Redesigning a minibinder against a PilZ domain-containing protein

The target is a PilZ domain-containing protein from Alphaproteobacteria.

Target sequence: MTTSSVKKGAEKIQSIREGLSYMRAHKRRTVVWPATFYVANFEFSSTLYDISLSGIRIKLPLPLANGTEASVKIRNKVQLKARVVWHAGEFLGLQFIDDADEVRDALGDMATGLY

Starting binder sequence: QISEKEFLKAILSIIRIAAAAAKKKDKKIYRRYEREFRKGGFPSDYEFDPKTGEARFPRFGLVVRWLKNQ

In silico complex, binder last:
């Protein structure tokens, strides 16, 4: 076992926990919007059920590992990079890669009421 | 013109990897995927359009399009 491997594992776990804490600090709004989820060379039709400046919850019965890189196109208007941070039932929780200010700018009117 | 054989290889590989990743928290979803995979469950359970690369999997609630070469 190398020190590099242990540090990489601990760093990843800490990064996930920090991301989830960051996401909990942002106001979420319940919506029902069409969303297209992109992973690897596939696009999946899905539905967005809540949104914040830090992330979204989509209905997509595809259990992906935490940390999976993806992107999502919201209402066929804006596409944002994201990573999977949890899955439960038929839902995926996604954290945006961009920071809250960048997400607000990209979402435009869709970010109304989010802080 | 998208090959159904190549699509099946690509999508099944991703679904199998995802099902393995979902073991304990999503046991119900994982068991559903595993049952359908073990039945060889494409031909009776999905529709594929080779012009668009779109597939529909009604039992899983999935609509997916393969973006080969995109």

However plausible they look, the structures and binding effects described here are predictions, not measurements.

1. If Y33->M, E34->K and W66->Y were made in the starting design, our first parent, predicted binding would be compromised. Binder Y33, in helix 2, lies against target L62 and P63 and hydrogen-bonds to the backbone of P61. Methionine has no hydroxyl and keeps only the P63 contact. Binder position 34 stays off the interface, while tyrosine at 66 meets target N41 and F42 as tryptophan does. Reduced contact with the target loop may be the cost in this setting, though no substitution is tested alone.

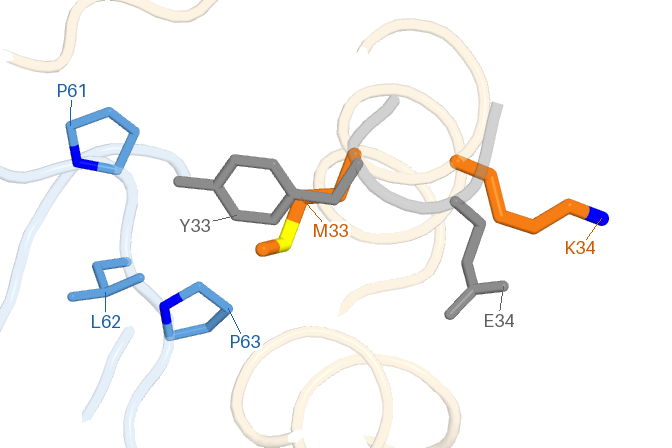
Y33->M and E34->K with target P61, L62 and P63, showing old side chains in gray, new ones in orange and target residues in blue. Each close-up shows one of several predicted models, with close polar atoms joined by dashes; a bond that most other predictions lack is treated as absent in the text.

2. The variant with I11->F, E54->T and V63->T is set against the parent, and its predicted binding is superior. In helix 1, binder F11 brings an aromatic ring to target F42 and F44, plausibly a better match for their rings than isoleucine. Binder T63, in strand 3, preserves the backbone hydrogen bond to target S45, and position 54 makes no lasting contact. Helix 1 also gains contacts along target L62, P63 and L64, although helix 2 loses hydrogen bonds. All three substitutions carry forward.

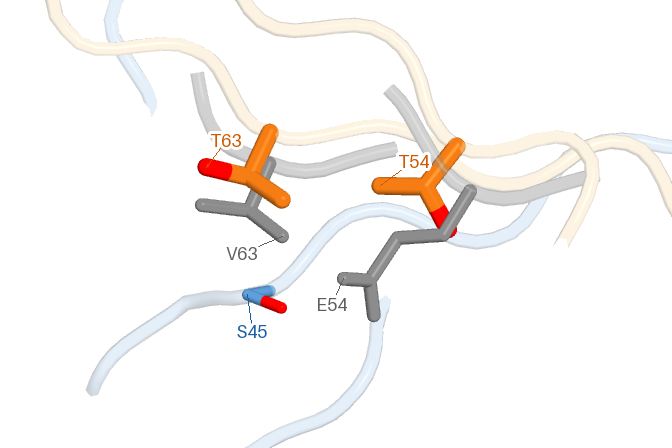
V63->T and E54->T, shown with target S45.

3. With A22->F, V64->T and L67->R, the binder is predicted to underperform the parent badly. Binder F22 reaches target A65 and H87 instead of P63, and the binder shifts position. T64 hydrogen-bonds to the backbone of target E43 and R67 forms a salt bridge with its side chain, but both leave target F42. New polar bonds seem to be poor payment for uncovering that hydrophobic ring, though the bulky F22 could share the blame.

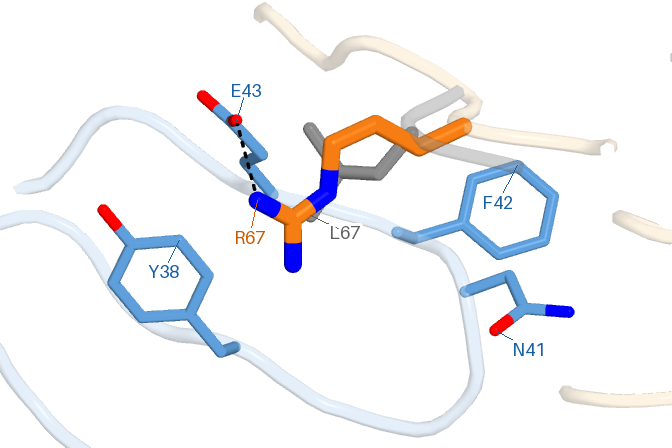
L67->R beside target Y38, N41, F42 and E43.

4. On this prediction, A18->L, A21->S and A22->E would make binding weaker. In the parent, these alanines around the end of helix 1 sit against target P63. Binder L18 touches target L64 instead, S21 only grazes P63 and loses a backbone hydrogen bond to target H87, and E22 finds no stable partner. A proline ring offers a nonpolar surface, which probably suits serine and glutamate less well than the methyl groups they replace.

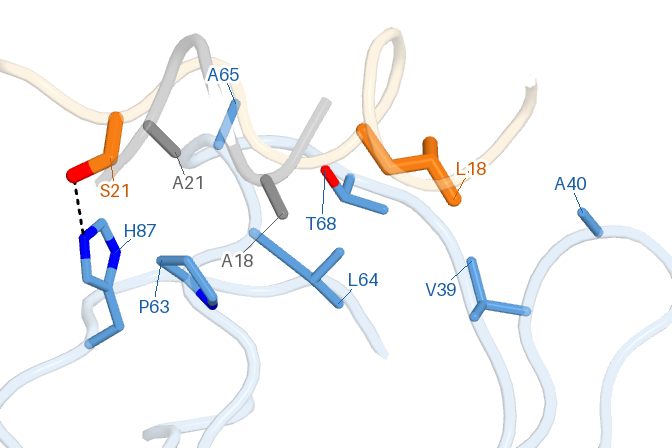
A21->S and A18->L near target P63, L64, A65 and H87.

5. I17->R, W66->L and L67->R are evaluated together, and the predicted effect on binding is unfavorable. Binder R17 gives up isoleucine's contact with target L64, while the smaller L66 still reaches target N41 and F42. Binder R67 again gains a salt bridge to target E43 and loses touch with F42. Both variants carrying this arginine fall behind, which suggests that leucine is the better fit, although neither isolates it.

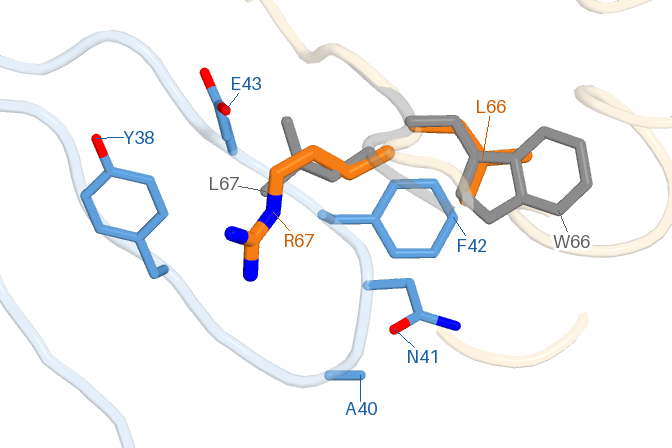
L67->R and W66->L with target Y38, N41, F42 and E43.

6. The computed verdict on I14->V, Y30->F, R65->K and W66->L is reduced binding. Binder V14 still touches target F42 and L62, F30 stays on target P63, and L66 keeps the partners of the tryptophan. The clearest change is at binder position 65, where lysine retains the backbone pairing with target E43 but loses the salt bridge. Positive charge alone may not replace arginine's longer reach and forked tip, and smaller side chains at 14 and 66 may add to the loss.

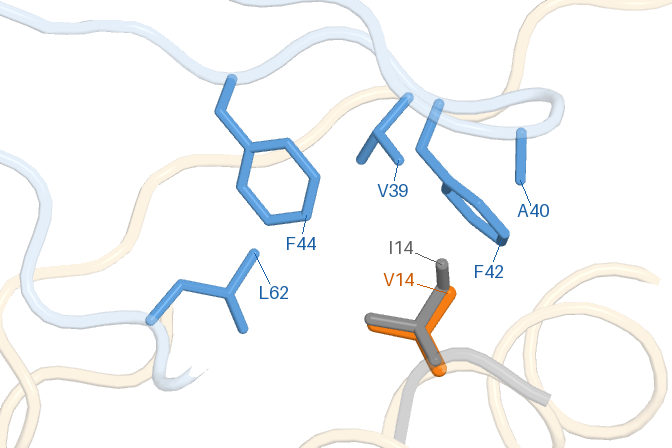
I14->V among target V39, A40, F42, F44 and L62.

7. If A18->Q and K25->Q were made, binding would be expected to improve. Where alanine touches target P63, binder Q18 lies against L64 and hydrogen-bonds to the backbone of A65. Binder Q25 bonds to the backbone of target N66, whereas lysine has no lasting partner. Glutamine's amide suits the exposed backbone of a loop, which may explain the gain. The binder also shifts, bringing its I29 to target P63 and H87 and its R32 to target G89. This variant becomes the parent.

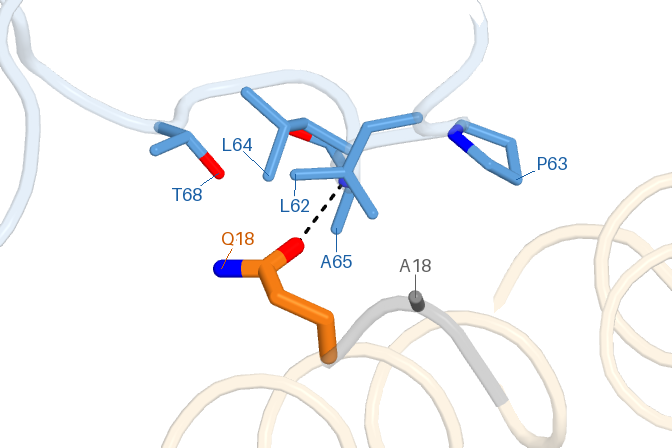
A18->Q alongside target L62, P63, L64, A65 and T68.

8. Set against the new parent, the variant with I29->Q and W66->Y is inferior in modelled binding. Binder I29 rests against target P63 and H87, and glutamine exchanges that packing for a hydrogen bond to H87. Binder R32 also loses its bond to target G89. Since Y66 still meets target N41 and F42, the loss of a hydrophobic side chain at 29 is the likelier cause.

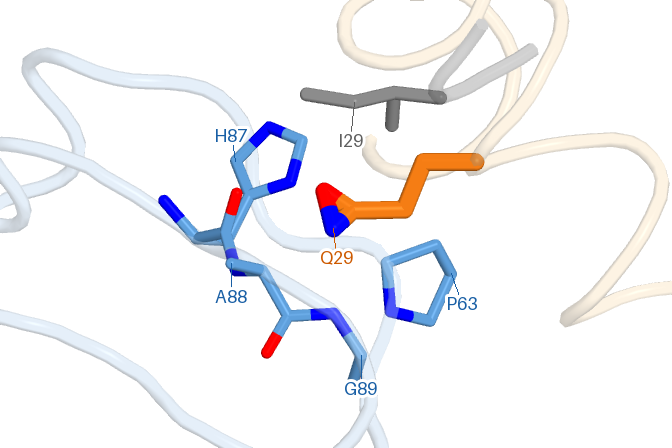
I29->Q near target P63, H87, A88 and G89.

9. Assessed with Y33->M, F37->Y and W66->Y, the binder falls far below the parent in predicted binding. M33 stays against target P63 but cannot make tyrosine's hydrogen bond to its backbone. Binder Y37 keeps the contact with target L62 and extends to P63, while Y66 has unchanged partners. Bringing a hydroxyl toward this nonpolar patch at 37 might be costly, but the contacts do not readily explain so large a drop.

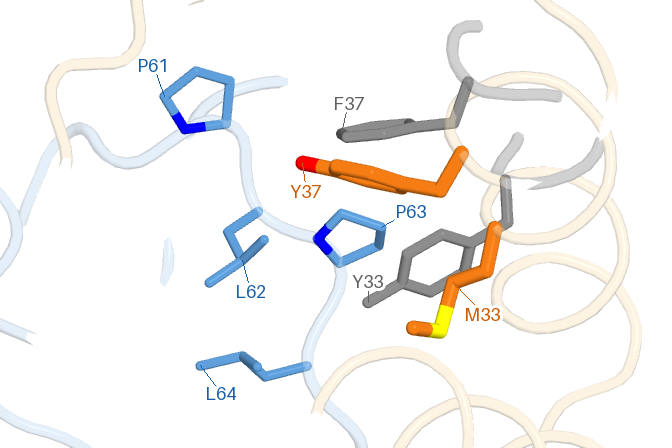
F37->Y and Y33->M by the target loop from P61 to L64.

10. According to the prediction, T63->Y and V64->F would make binding much weaker. Both strand 3 positions keep their partners: target S45 for 63, and target F42 and F44 for 64. The losses appear in helix 2, where binder Q25, I29 and R32 let go of target N66, H87 and G89, respectively. One reading is that large rings on the paired strand alter how the rest of the binder sits.

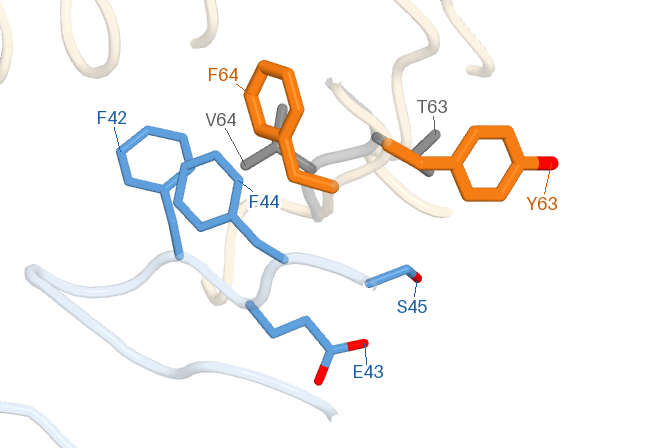
T63->Y and V64->F opposite target F42, E43, F44 and S45.

11. Q18->T and R65->L are evaluated for their effect on binding, and the computed call is strongly unfavorable. The shorter T18 still touches target L64 but loses the hydrogen bond to the A65 backbone. Binder L65 keeps its backbone pairing with target E43, yet has no charge for a salt bridge. As in variant 6, losing that bridge accompanies a decline, so arginine probably matters here, though its share cannot be separated from that of Q18.

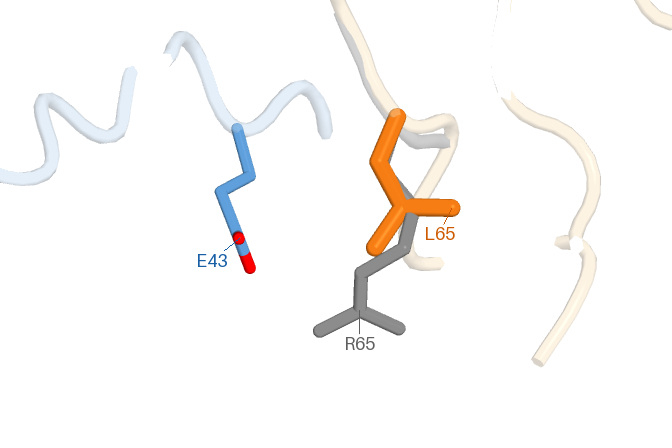
R65->L opposite target E43.

12. For I14->L and K68->R, the verdict is reduced binding in the prediction. Binder I14 touches target A40 and F42, whereas leucine reaches only F42. Position 68 merely brushes target N41 with either side chain. Leucine and isoleucine are the same size and similarly hydrophobic, so the result hints that shape matters at binder position 14.

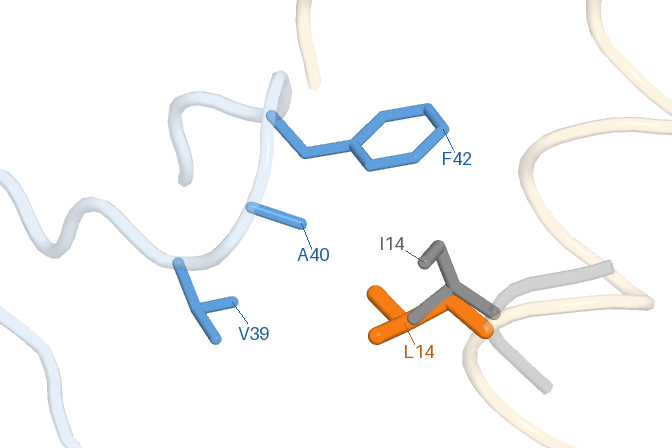
I14->L next to target V39, A40 and F42.

13. If K39->A, V64->G and W66->Y were made, modelled binding would be severely compromised. Binder position 39 is off the interface, and Y66 retains target N41 and F42. Glycine at 64, however, removes the side chain that sits against target F42 and F44, leaving only glancing contact with E43 and F44. Valine favors strands and glycine is very flexible, so this substitution probably both leaves a hydrophobic gap and loosens strand 3.

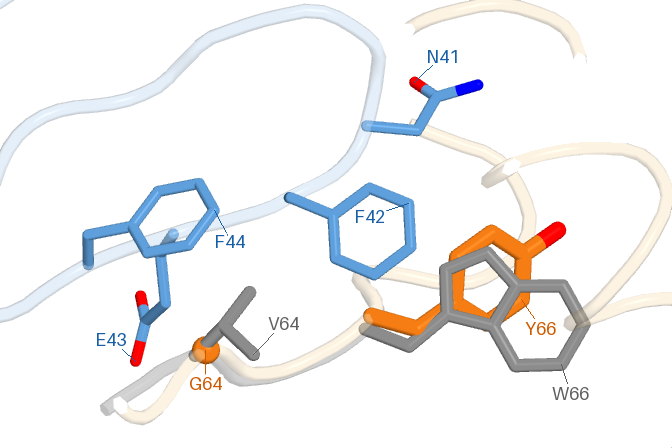
W66->Y and V64->G with target N41, F42, E43 and F44.

14. The variant carrying F11->A, I14->T, Q18->L and Y33->W is compared with the parent, and its predicted binding is far inferior. Helix 1 gives ground along its length: binder A11 loses target F44, T14 loses target A40, and L18 cannot hydrogen-bond to target A65. Binder W33 spreads across target P61, L62 and P63 and bonds to the P61 backbone. That broader contact apparently cannot offset the smaller side chains facing the target's phenylalanines.

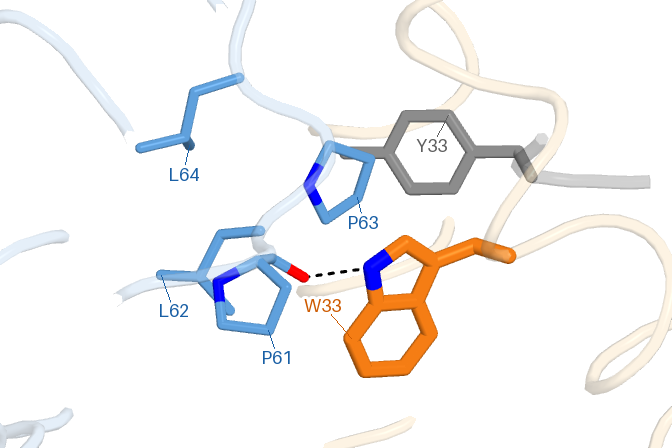
Y33->W against target P61, L62, P63 and L64.

15. With I14->F, A22->T, Y33->M and W66->Y, the binder is predicted to outperform the parent. Binder F14 keeps target A40 and F42 and adds V39, F44 and L62, linking the target's strands to its neighboring loop. This looks like the main gain, since T22 only skims the target, M33 leaves it, and Y66 keeps the same partners. Binder Q18 and Q25 lose their hydrogen bonds, while D26 gains one to target H87. All four substitutions carry forward, including Y33->M and W66->Y from the losing variants 1 and 9, a reminder that a group's result need not apply to each member.

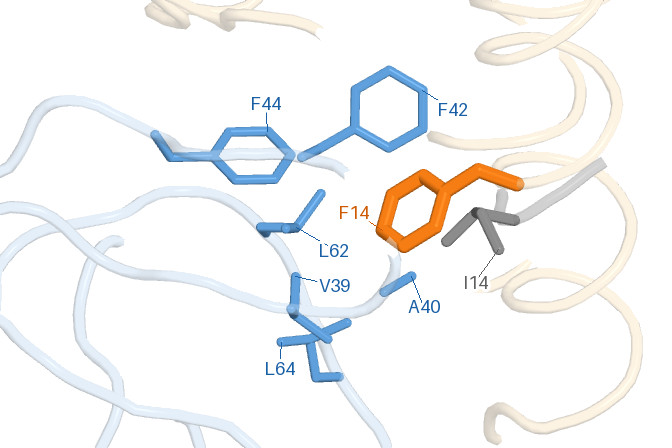
I14->F among target V39, A40, F42, F44, L62 and L64.

16. On this prediction, A19->L, R32->K, Y46->M and Y66->W would leave binding about the same. Binder L19 gains a contact with target P63, K32 just reaches target G89, and position 46 stays off the interface. W66 meets target N41 and F42 as tyrosine does, suggesting that either ring serves. Binder F14 trades target F44 and L62 for L64, so gains and losses may cancel. The parent is kept.

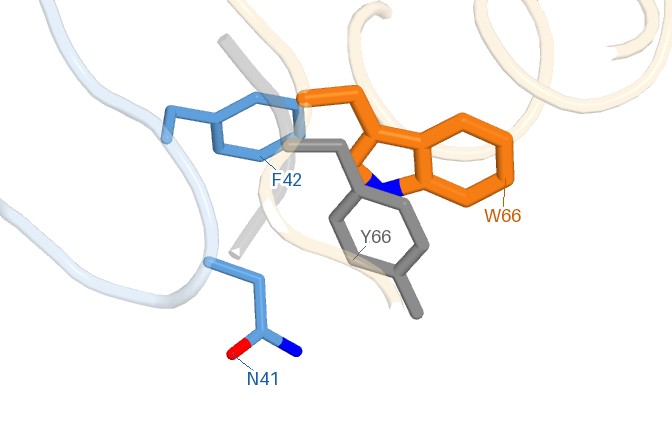
Y66->W beside target N41 and F42.

17. F11->M, F14->V, V64->L and L67->M are evaluated together, and the predicted effect is strongly unfavorable. Binder L64 and M67 keep the partners of the residues they replace. In helix 1, M11 loses target F44, and V14 retains only target F42 from the broad patch that phenylalanine covers. Every replacement is still hydrophobic, so the drop probably reflects the lost size and shape of the aromatic rings.

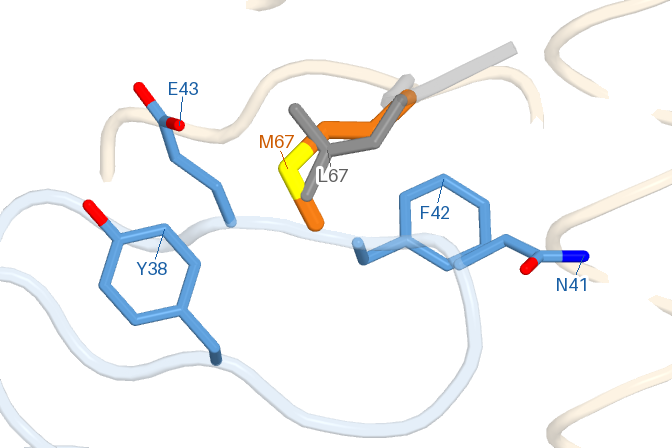
L67->M with target Y38, N41, F42 and E43.

The best design overall is variant 15, which is predicted to bind far better than the start and has a confidently modelled interface. It carries I11->F, I14->F, A18->Q, A22->T, K25->Q, Y33->M, E54->T, V63->T and W66->Y.

Final binder sequence: QISEKEFLKAFLSFIRIQAAATKKQDKKIYRRMEREFRKGGFPSDYEFDPKTGTARFPRFGLTVRYLKNQ

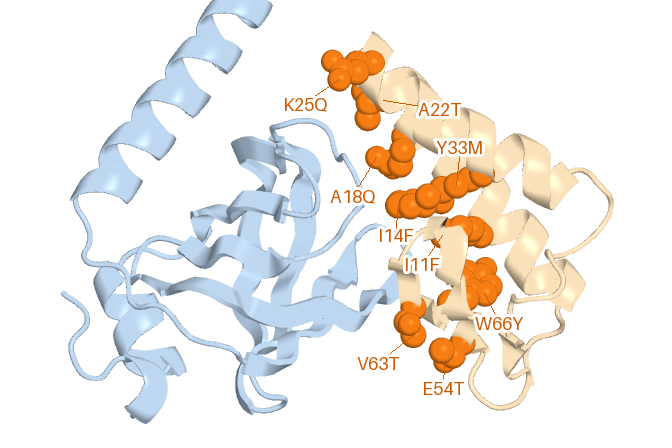
The final complex, with the target in pale blue, the binder in pale orange and side chains that differ from the start as orange spheres.

Above all, the predictions favor generous hydrophobic cover for target F42 and F44. The binder supplies it with phenylalanines at 11 and 14, supported by its F7, L62, V64 and L67 and by tyrosine or tryptophan at 66. Alongside, binder positions 63, 65 and 67 pair backbone to backbone with target S45, E43 and N41, and arginine at 65 adds a salt bridge to E43.

Around target L62, P63 and L64, the favored binder has glutamine at 18, a nonpolar isoleucine at 29 and tyrosine at 30, with D26 bonding to target H87. Hydrogen bonds in this region vary among the better designs, so no single one appears essential.

The predictions argue against smaller side chains at binder positions 11 and 14, replacing R65, crowding 63 and 64 with rings, and putting glycine at 64. They also disfavor trading hydrophobic contact for a polar bond at 29, 64 or 67. Because every variant combines substitutions, each of these preferences remains an inference.